Mutating a minibinder against 7,8-dihydroneopterin aldolase

The target is 7,8-dihydroneopterin aldolase from Hyphomicrobiales.

Target sequence: MSLPSKVIIEQLELHAYHGWHKHEKEFGQPFTVDIEFDVDIAIEAASDLLQDALDYDAIVTTVRRLFVESRYKLVEAAAATLARGLLEQFPRVDAVHLRIRKLKPPIPERIGAVGVDLRLTRDQL

Starting binder, 64 residues: RRVEEVLEELVEEYSRKYPGWTINAYYNRYEDKYYIILYMFYYDEDGDYEYDFYGVKLDREEDR

Predicted starting complex, target first:
């Protein structure tokens, strides 16, 4: 029996160097990343075995490699690259939904964050 | 001490030292350092819109 679900990571805090302004490139800033994976969890739900589940540590490691170890001028480019890379690294996953927020935008007005909300399906690769 | 309390103190300190600048302060948990970023948008003497910035990194235990 299938069990289509969303596997989630919420509020992953990262320091990264994406941005258009010079201080963003030089010093970086905090970002948050929310991830939802569309995936069928029937196997691990039945087996109750860790080896059958998506590995949260592997997901976070992949995000650090793809997002923290890269530099883009636009958060849109960083988000698209991360979404594609997550689908490539985790072939079980049918779609990924990312919310990436720049917590300290270089905007003098009071803003909680700016960012990108992006969904990518495997069909769109 | 709590990171949030230190950040508040840093913003107050740098705001006093650098009036007119926007002060962003945050903690980088991977480096265990505080970052203070100062930036300003302004019109210069010729009327051109300009952007200046400075950054400071502080070890967590140094700036108590």
């Amino acid at each position: 029996m299938s069990l289509p679900s969303k596997v989630i990571i919420e509020q992953l805090e990262l320091h990264a160097y994406h941005g258009w302004h010079k201080h963003e490139k030089e010093f970086g800033q905090p970002f948050t990343v929310d991830i939802e994976f569309d995936v069928d969890i029937a196997i691990e739900a039945a087996s109750d075995l860790l080896q059958d589940a998506l590995d949260y540590d592997a997901i976070v490691t992949t995000v650090r490699r793809l997002f923290v170890e890269s530099r883009y001028k636009l958060v849109e480019a960083a988000a698209a690259t991360l979404a594609r890379g997550l689908l490539e690294q985790f072939p079980r996953v049918d779609a990924v939904h990312l919310r990436i927020r720049k917590l300290k935008p270089p905007i003098p007005e009071r803003i909680g964050a700016v960012g990108v909300d992006l969904r990518l399906t495997r069909d769109q690769l | 001490r709590r990171v949030e309390e230190v950040l508040e103190e840093l913003v107050e300190e740098y705001s006093r030292k650098y009036p007119g600048w926007t002060i962003n302060a945050y903690y980088n948990r991977y480096e265990d350092k505080y970052y203070i970023i100062l930036y300003m948008f302004y019109y210069d003497e010729d009327g051109d819109y300009e952007y200046d910035f400075y950054g400071v990194k502080l070890d967590r235990e140094e700036d108590r």

The structures and binding effects described here are all computational predictions, with no experimental measurements behind them.

The first step makes two mutations in the starting binder, our initial reference: E31W and G55I. Glu31 sits in a loop with no steady target contact, and Gly55, in the third strand, just grazes the target's Phe27. Introduce the pair and what you get is a predicted decline in binding. The variant has no reliable pose. Both mutations add considerable bulk, which may be hard to accommodate, but their effects can't be separated.

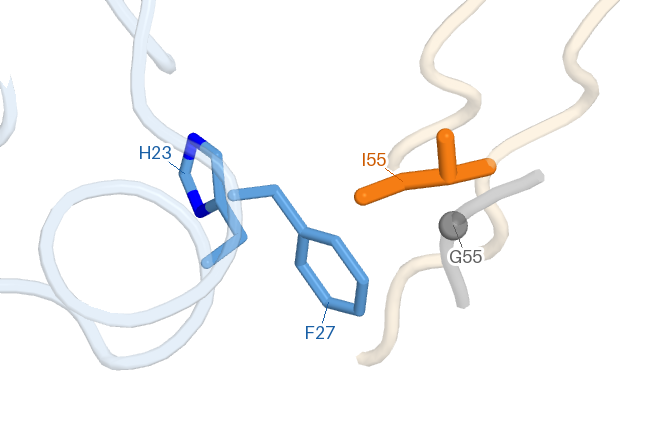
G55I near the target's His23 and Phe27, with the old side chain in gray, the new one in orange and target residues in blue. Here and below, any dashes link polar atoms that lie close in one sampled model; the text goes by what most predictions agree on, which may be fewer bonds.

Step two combines Y26N, I37S and F41E. In the binder's first strand, Tyr26 lies against the target's His15, Gln29, Pro30 and Lys104 and hydrogen bonds to the Gly28 backbone. In the second, Ile37 rests on the target's His23 and Phe27, and Phe41 on His21. What this variant does to predicted binding is essentially nothing, so the reference stays. Asn26 hydrogen bonds to the target's His15 and touches Pro30, Ser37 hardly reaches Phe27, and Glu41 lies along Ile107 and Pro108, bonding to the Ile107 backbone. The binder's Asn28, Tyr30 and Tyr39 lose hydrogen bonds, though Tyr30 now reaches the target's Arg64. Gains and losses seem to cancel.

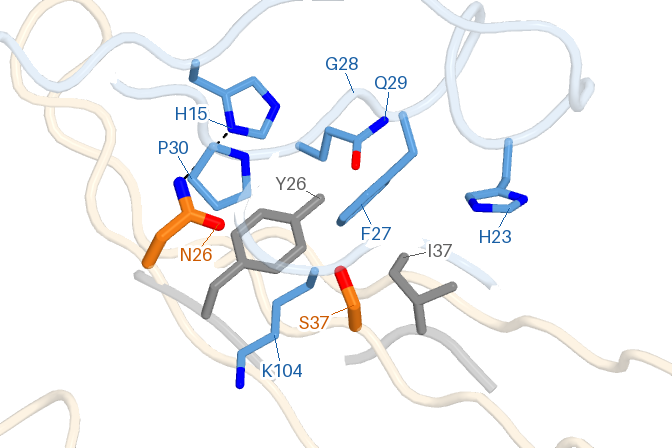
Y26N and I37S with the target's His15, His23, Phe27, Gly28, Gln29, Pro30 and Lys104.

Next comes Y30L, in the first strand, where the binder's Tyr30 hydrogen bonds to the backbone of the target's Glu13. Taken on its own, Y30L appears to disfavor binding in the prediction, and no convincing pose emerges. Leucine is hydrophobic but has neither tyrosine's flat ring nor its hydroxyl, and either could matter.

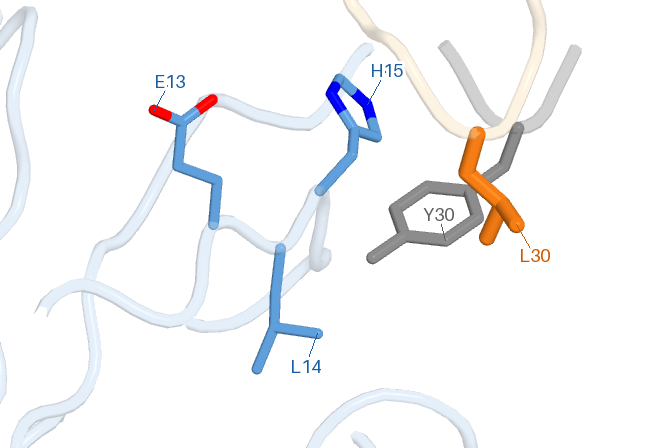
Y30L beside the target's Glu13, Leu14 and His15.

Step four pairs N28H with G55I. The binder's Asn28 both touches and hydrogen bonds to the target's His15, while Gly55 skims Phe27. Swap these in and the binder ends up a weaker one, as computed, with its placement uncertain. G55I is shared with the first step, which casts some suspicion on it, but it is never tested alone.

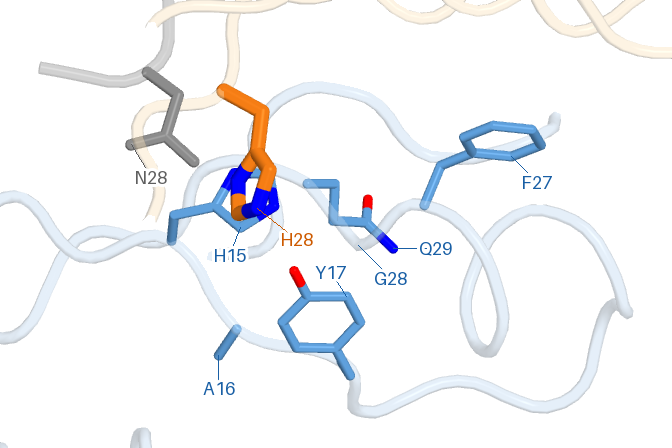
N28H, with the variant laid onto the earlier design's pose, near the target's His15, Tyr17, Phe27 and Gln29.

Y26R replaces the binder ring that lies among the target's His15, Gln29, Pro30 and Lys104. Introducing it decreases the predicted affinity, and the model no longer settles on a pose. A plausible reason is charge, since arginine would put a positive group close to the target's Lys104.

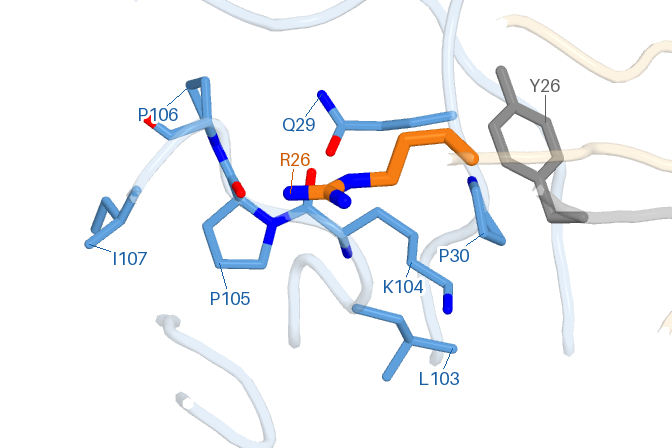
Y26R, with the variant laid onto the earlier design's pose, near the target's Gln29, Pro30, Lys104 and Pro106.

Step six tries Y30Q on the binder tyrosine that bonds to the target's Glu13 backbone. Within the binder, this mutation lowers the expected affinity, and there is no dependable pose to inspect. Glutamine can donate a hydrogen bond, so that ability alone seems insufficient. With leucine falling short too, the aromatic ring looks like the missing ingredient.

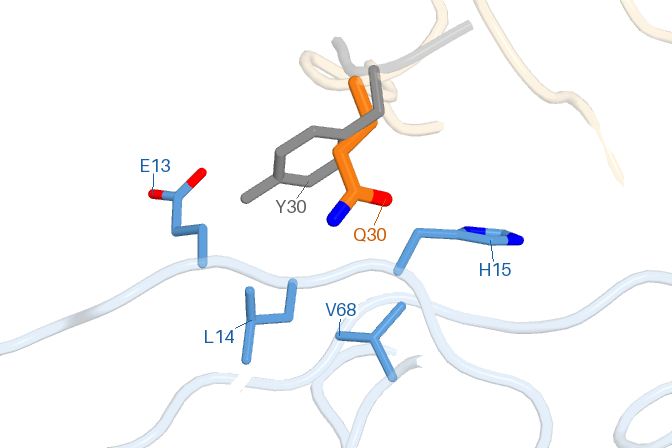
Y30Q with the target's Glu13, Leu14, His15 and Val68.

Y26V and Y30M then replace both of those binder tyrosines, one from the patch around the target's Pro30 and Lys104, the other from beside Glu13. Introduce them together and you get a drop in modelled binding, with the docking left unresolved. That fits a need for a ring at binder position 30, although the short valine may also contribute.

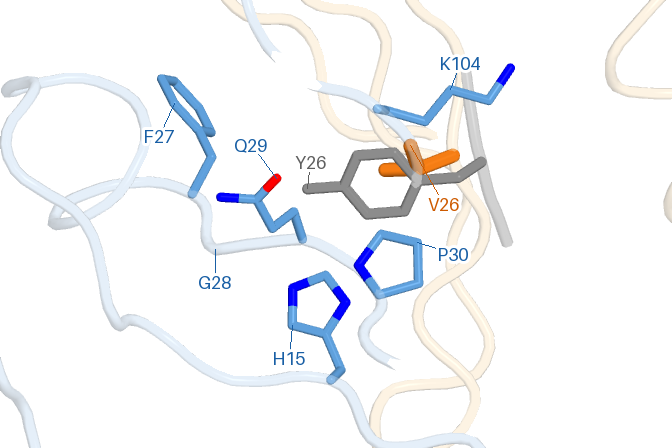
Y26V among the target's His15, Phe27, Gly28, Gln29, Pro30 and Lys104.

Step eight brings in I37L, F41W and F53K. The binder's Ile37 touches the target's His23 and Phe27, Phe41 touches His21, and Phe53, in the third strand, covers Lys22, His23 and Phe27. What the variant does to predicted binding is reduce it, and its pose can't be trusted. Trading a ring for a positive charge beside the target's Lys22 seems unfavorable, but any of the three could be responsible.

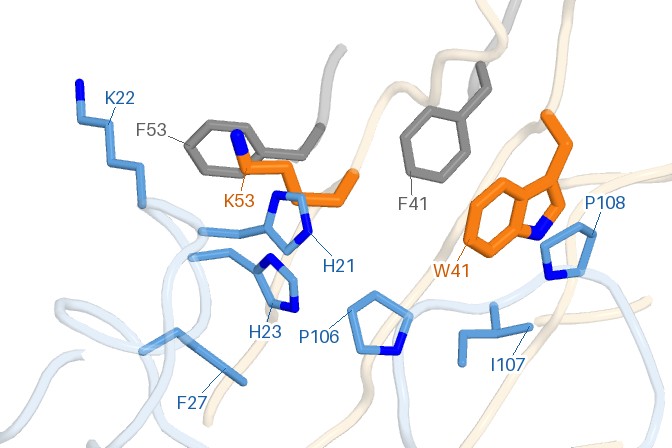
F53K and F41W with the target's His21, Lys22, His23, Phe27 and Pro106 to Pro108.

Y26L returns to the binder tyrosine that spans the target's His15, Gln29, Pro30 and Lys104 and bonds to the Gly28 backbone. Taken alone, it is predicted to be about binding-neutral and is not kept. Leu26 still rests on the target's Gln29 and Lys104. The binder's Tyr30 exchanges its bond to Glu13 for contact with His15, and Phe53 comes off the target's Phe27. Apparently position 26 can do without a ring or hydroxyl, accepting an uncharged substitute more readily than arginine.

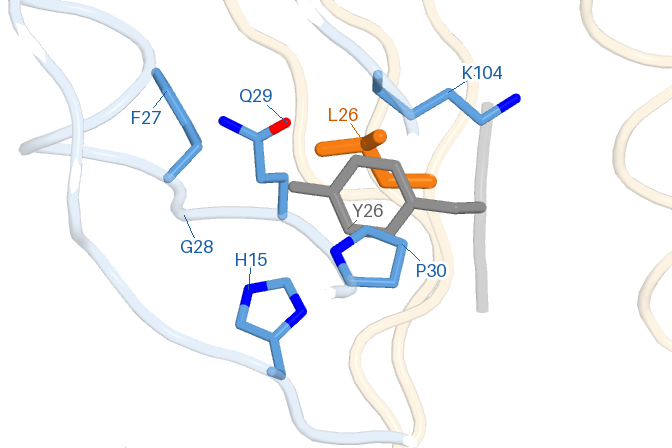
Y26L with the target's His15, Phe27, Gly28, Gln29, Pro30 and Lys104.

Step ten changes neighbors in the first strand, R29N and Y30R. The binder's Arg29 only brushes the target's Glu13, and Tyr30 bonds to that residue's backbone. Swap in both and the binder is expected to be weaker, with no well-defined pose. The ring at position 30 is gone again, and arginine there might be repelled by the target's Arg64, though R29N can't be excluded.

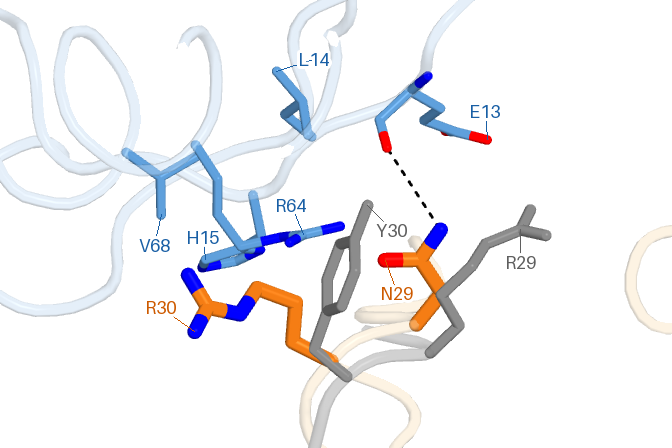
Y30R and R29N near the target's Glu13, Leu14, His15, Arg64 and Val68.

N28E alters the first-strand asparagine that lies against the target's His15 and hydrogen bonds to it. Introducing it increases the predicted affinity, and this variant becomes the reference. Glu28 keeps the hydrogen bond and also reaches the target's Pro30. The pose shifts: the binder's Asn24 now bonds to the target's Pro108 backbone, Tyr39 bonds to His23 and Tyr30 leans on His15, while Tyr26 lets go of His15, Gly28 and Gln29. A longer side chain ending in a carboxylate, a good acceptor for a histidine NH, may let the whole sheet seat itself better.

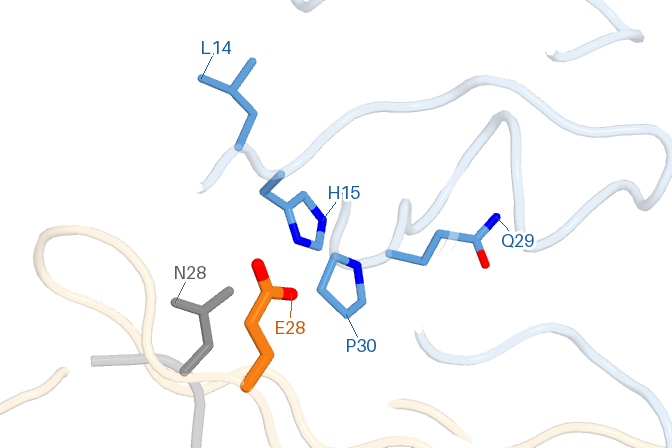
N28E, with the old binder laid onto the new pose, beside the target's Leu14, His15, Gln29 and Pro30.

Step twelve is Y30W. In the new pose, the binder's Tyr30 lies on the target's Leu14 and His15. This mutation leaves the computed affinity much as it was, and the reference stands. Trp30 retains those contacts and extends to the target's Arg64. Its acceptance supports the idea that this site wants an aromatic surface more than a hydroxyl.

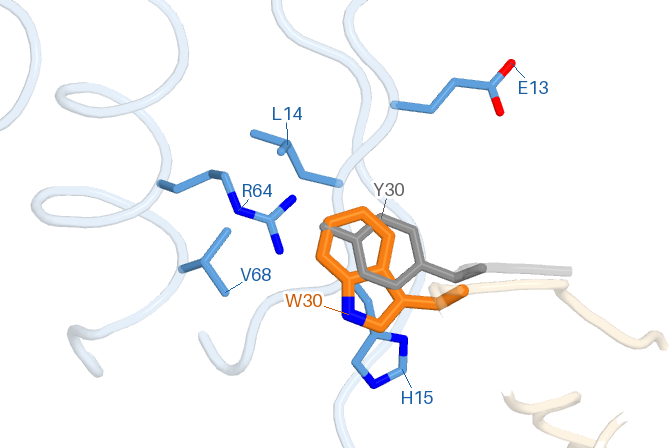
Y30W with the target's Glu13, Leu14, His15, Arg64 and Val68.

N24H and Y39L come next. The binder's Asn24 bonds to the target's Pro108 backbone, while Tyr39, in the second strand, touches His23, Pro105 and Pro106 and hydrogen bonds to His23 and the Lys104 backbone. Introduce the two and you get an improvement in predicted binding, so both are carried forward. His24 keeps the backbone bond and adds packing against the target's Pro108 and Arg110. Leu39 stays on His23 and Pro106 without tyrosine's hydrogen bonds. The binder's Tyr51 gains a bond to the His23 backbone and Phe53 meets Lys22, although Tyr51 leaves Pro106 and Tyr30 leaves Leu14. Histidine's added surface may help, or leucine may give its neighbors room; the credit can't be divided.

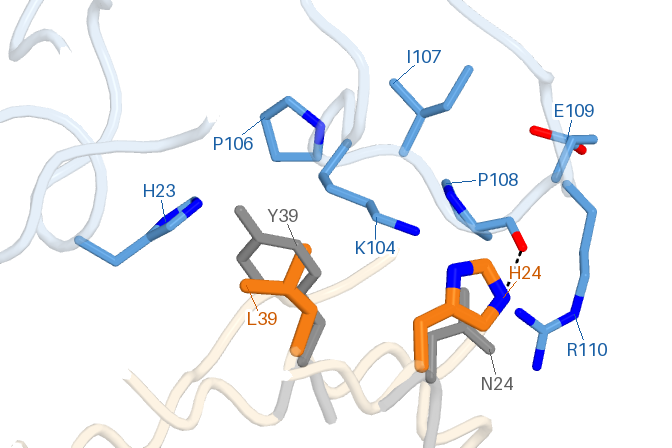
Y39L and N24H with the target's His23, Lys104 and Pro106 to Arg110.

Step fourteen makes I23L, Y26W and Y49V. The binder's Ile23 is at the edge of contact with the target's Arg110, Tyr26 rests on Lys104, and Tyr49, in the third strand, rests on Pro108. What this set does to modelled binding is improve it, and all three enter the reference. Leu23 hydrogen bonds to the target's Arg110 through its backbone, while Trp26 and Val49 keep their predecessors' partners. The new bond may reflect a small main-chain adjustment, and tryptophan offers a broad face to the lysine, but no one mutation is shown to be the cause.

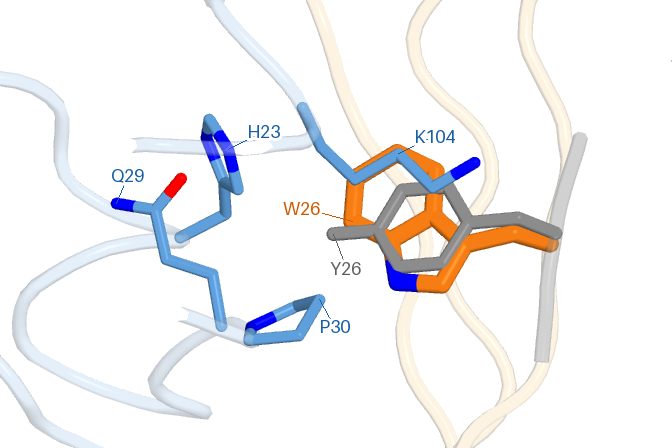
Y26W near the target's His23, Gln29, Pro30 and Lys104.

The following step combines Y30W with F53Y. The binder's Tyr30 now touches the target's His15, and Phe53 covers Lys22, His23 and Phe27. Taken together, they appear to favor binding in the prediction, and the reference takes both. Trp30 spreads over the target's Leu14, His15 and Arg64. Tyr53 preserves the ring's packing and adds a hydrogen bond to the target's Glu26, while the binder's Tyr35 slips off Phe27. Since Y30W alone was neutral, the new hydroxyl is the likelier source of the gain, though that test used an earlier reference.

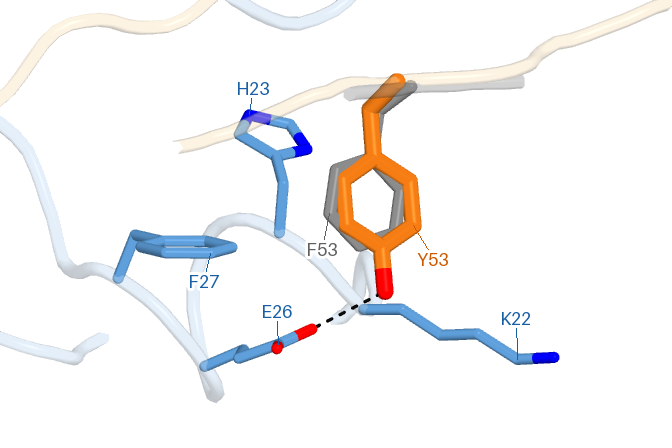
F53Y with the target's Lys22, His23, Glu26 and Phe27.

Step sixteen is L39Y with Y51L. The binder's Leu39 sits on the target's His23 and Pro106, and Tyr51 lies against His21 and His23, bonding to both the side chain and backbone of His23. Swap these in and the binder ends up far weaker in the prediction, so neither is kept. Tyr39 regains a bond to the target's His23, but Leu51 touches only His21. The binder's Tyr53 loses Lys22 and Glu26, and Leu23 loses Arg110, although Tyr35 returns to Phe27. Earlier references managed with Tyr39, so I suspect the loss of Tyr51 and its hold on the target's His23, though the pair doesn't prove it.

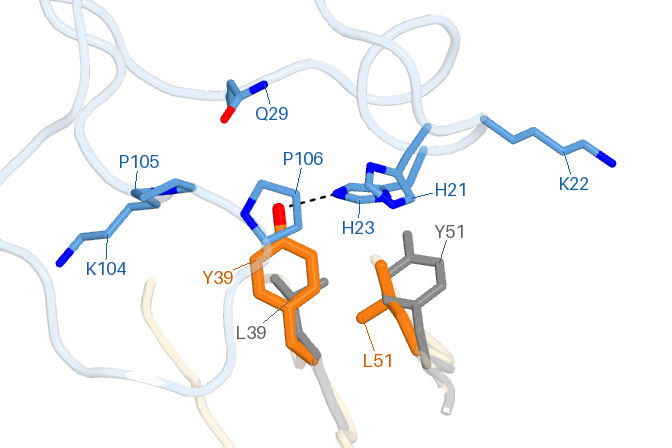
L39Y and Y51L with the target's His21, Lys22, His23 and Lys104 to Pro106.

V49L lengthens the binder side chain that rests on the target's Pro108. Introducing it leaves the predicted affinity about unchanged, and valine stays. Leu49 touches the same proline, as tyrosine and valine did, which suggests this spot is not fussy about size.

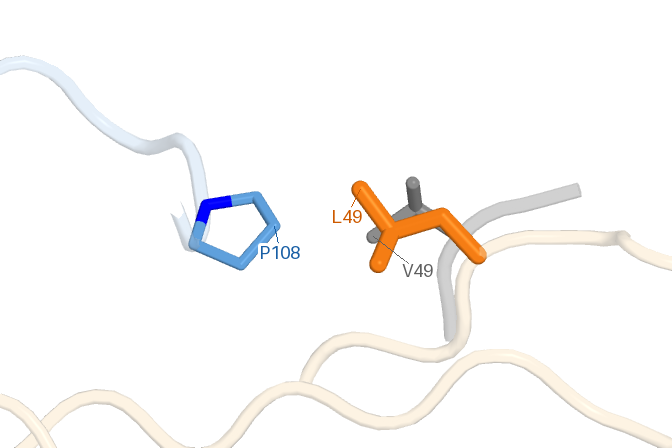
V49L beside the target's Pro108.

Step eighteen applies E31Y, Y35E and L39E. In the current reference, the binder's Glu31 forms a salt bridge with the target's Arg64, Tyr35 in the second strand touches His15, and Leu39 touches His23 and Pro106. These mutations sharply decrease the computed affinity and leave no credible pose. They remove an ion pair and put charges where ring and aliphatic surfaces met the target. Any of that could be costly, and the shares are unknown.

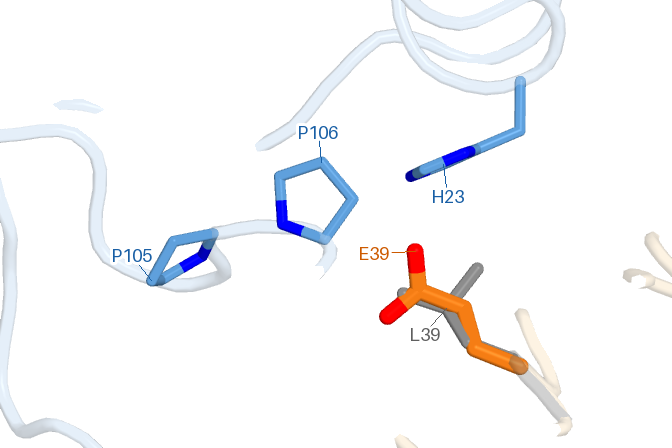
L39E near the target's His23, Pro105 and Pro106.

Then come E28Y and L39M. The binder's Glu28 bonds to the target's His15 and lies against His15 and Pro30, while Leu39 spans His23 and Pro106. Introduce both and you get a steep decline in predicted binding, so the reference holds. Tyr28 keeps glutamate's contacts and adds the target's Gln29. Met39 retains Pro106 but loses His23, which the binder's Ile37 now touches, and Leu23 loses its bond to Arg110. These modest contact changes don't explain so large a fall, although the missing carboxylate could matter.

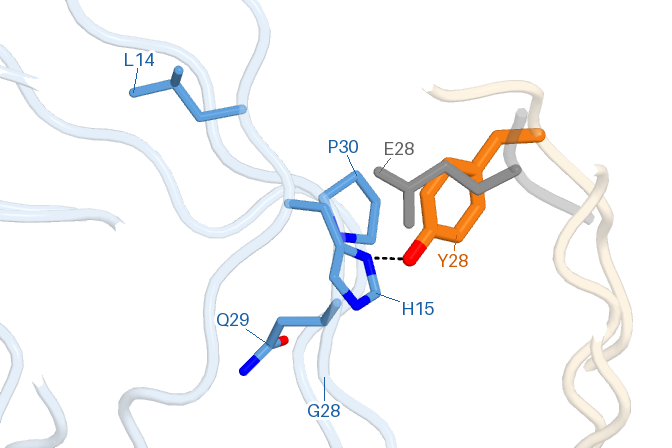
E28Y with the target's Leu14, His15, Gly28, Gln29 and Pro30.

The best design overall is the one from step fifteen, carrying I23L, N24H, Y26W, N28E, Y30W, Y39L, Y49V and F53Y. It is predicted to bind far better than the starting binder, and its interface is modelled with confidence.

Final sequence: RRVEEVLEELVEEYSRKYPGWTLHAWYERWEDKYYIILLMFYYDEDGDVEYDYYGVKLDREEDR

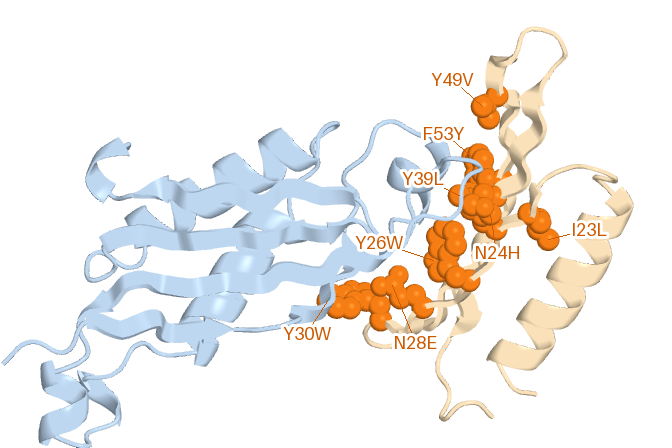
The whole final complex, with the target in pale blue, the binder in pale orange and side chains that differ from the start as orange spheres.

For this target, the predictions favor a three-stranded binder face that covers three neighboring patches. Around the target's His15, they favor glutamate at binder position 28, the only mutation to help on its own, and tyrosine or tryptophan at 30. The binder's Tyr35 also rests on His15, and Glu31 pairs with the target's Arg64.

At the target's His21 to Phe27 stretch, the favored arrangement has tyrosines at binder positions 51 and 53, whose rings pack while they hydrogen bond to the target's His23 and Glu26, respectively. The binder's Leu39 bridges His23 and Pro106, and Ile37 and Lys57 lie against Phe27.

Along the target's Lys104 to Arg110 loop, the predictions favor an uncharged residue at binder position 26, tryptophan in the best design, and histidine at 24, bonded to the Pro108 backbone. The binder's Leu23 backbone meets Arg110, Phe41 covers Pro106 to Pro108, Tyr43 bonds to Glu109, and valine or leucine serves at 49.

The clearest things the predictions disfavor are nonaromatic residues at binder position 30 and arginine at 26. Less certainly, because these came only in combinations, they argue against isoleucine at 55, lysine at 53, histidine or tyrosine at 28, glutamate at 35 or 39, methionine at 39, and giving up Tyr51 or the Glu31 salt bridge.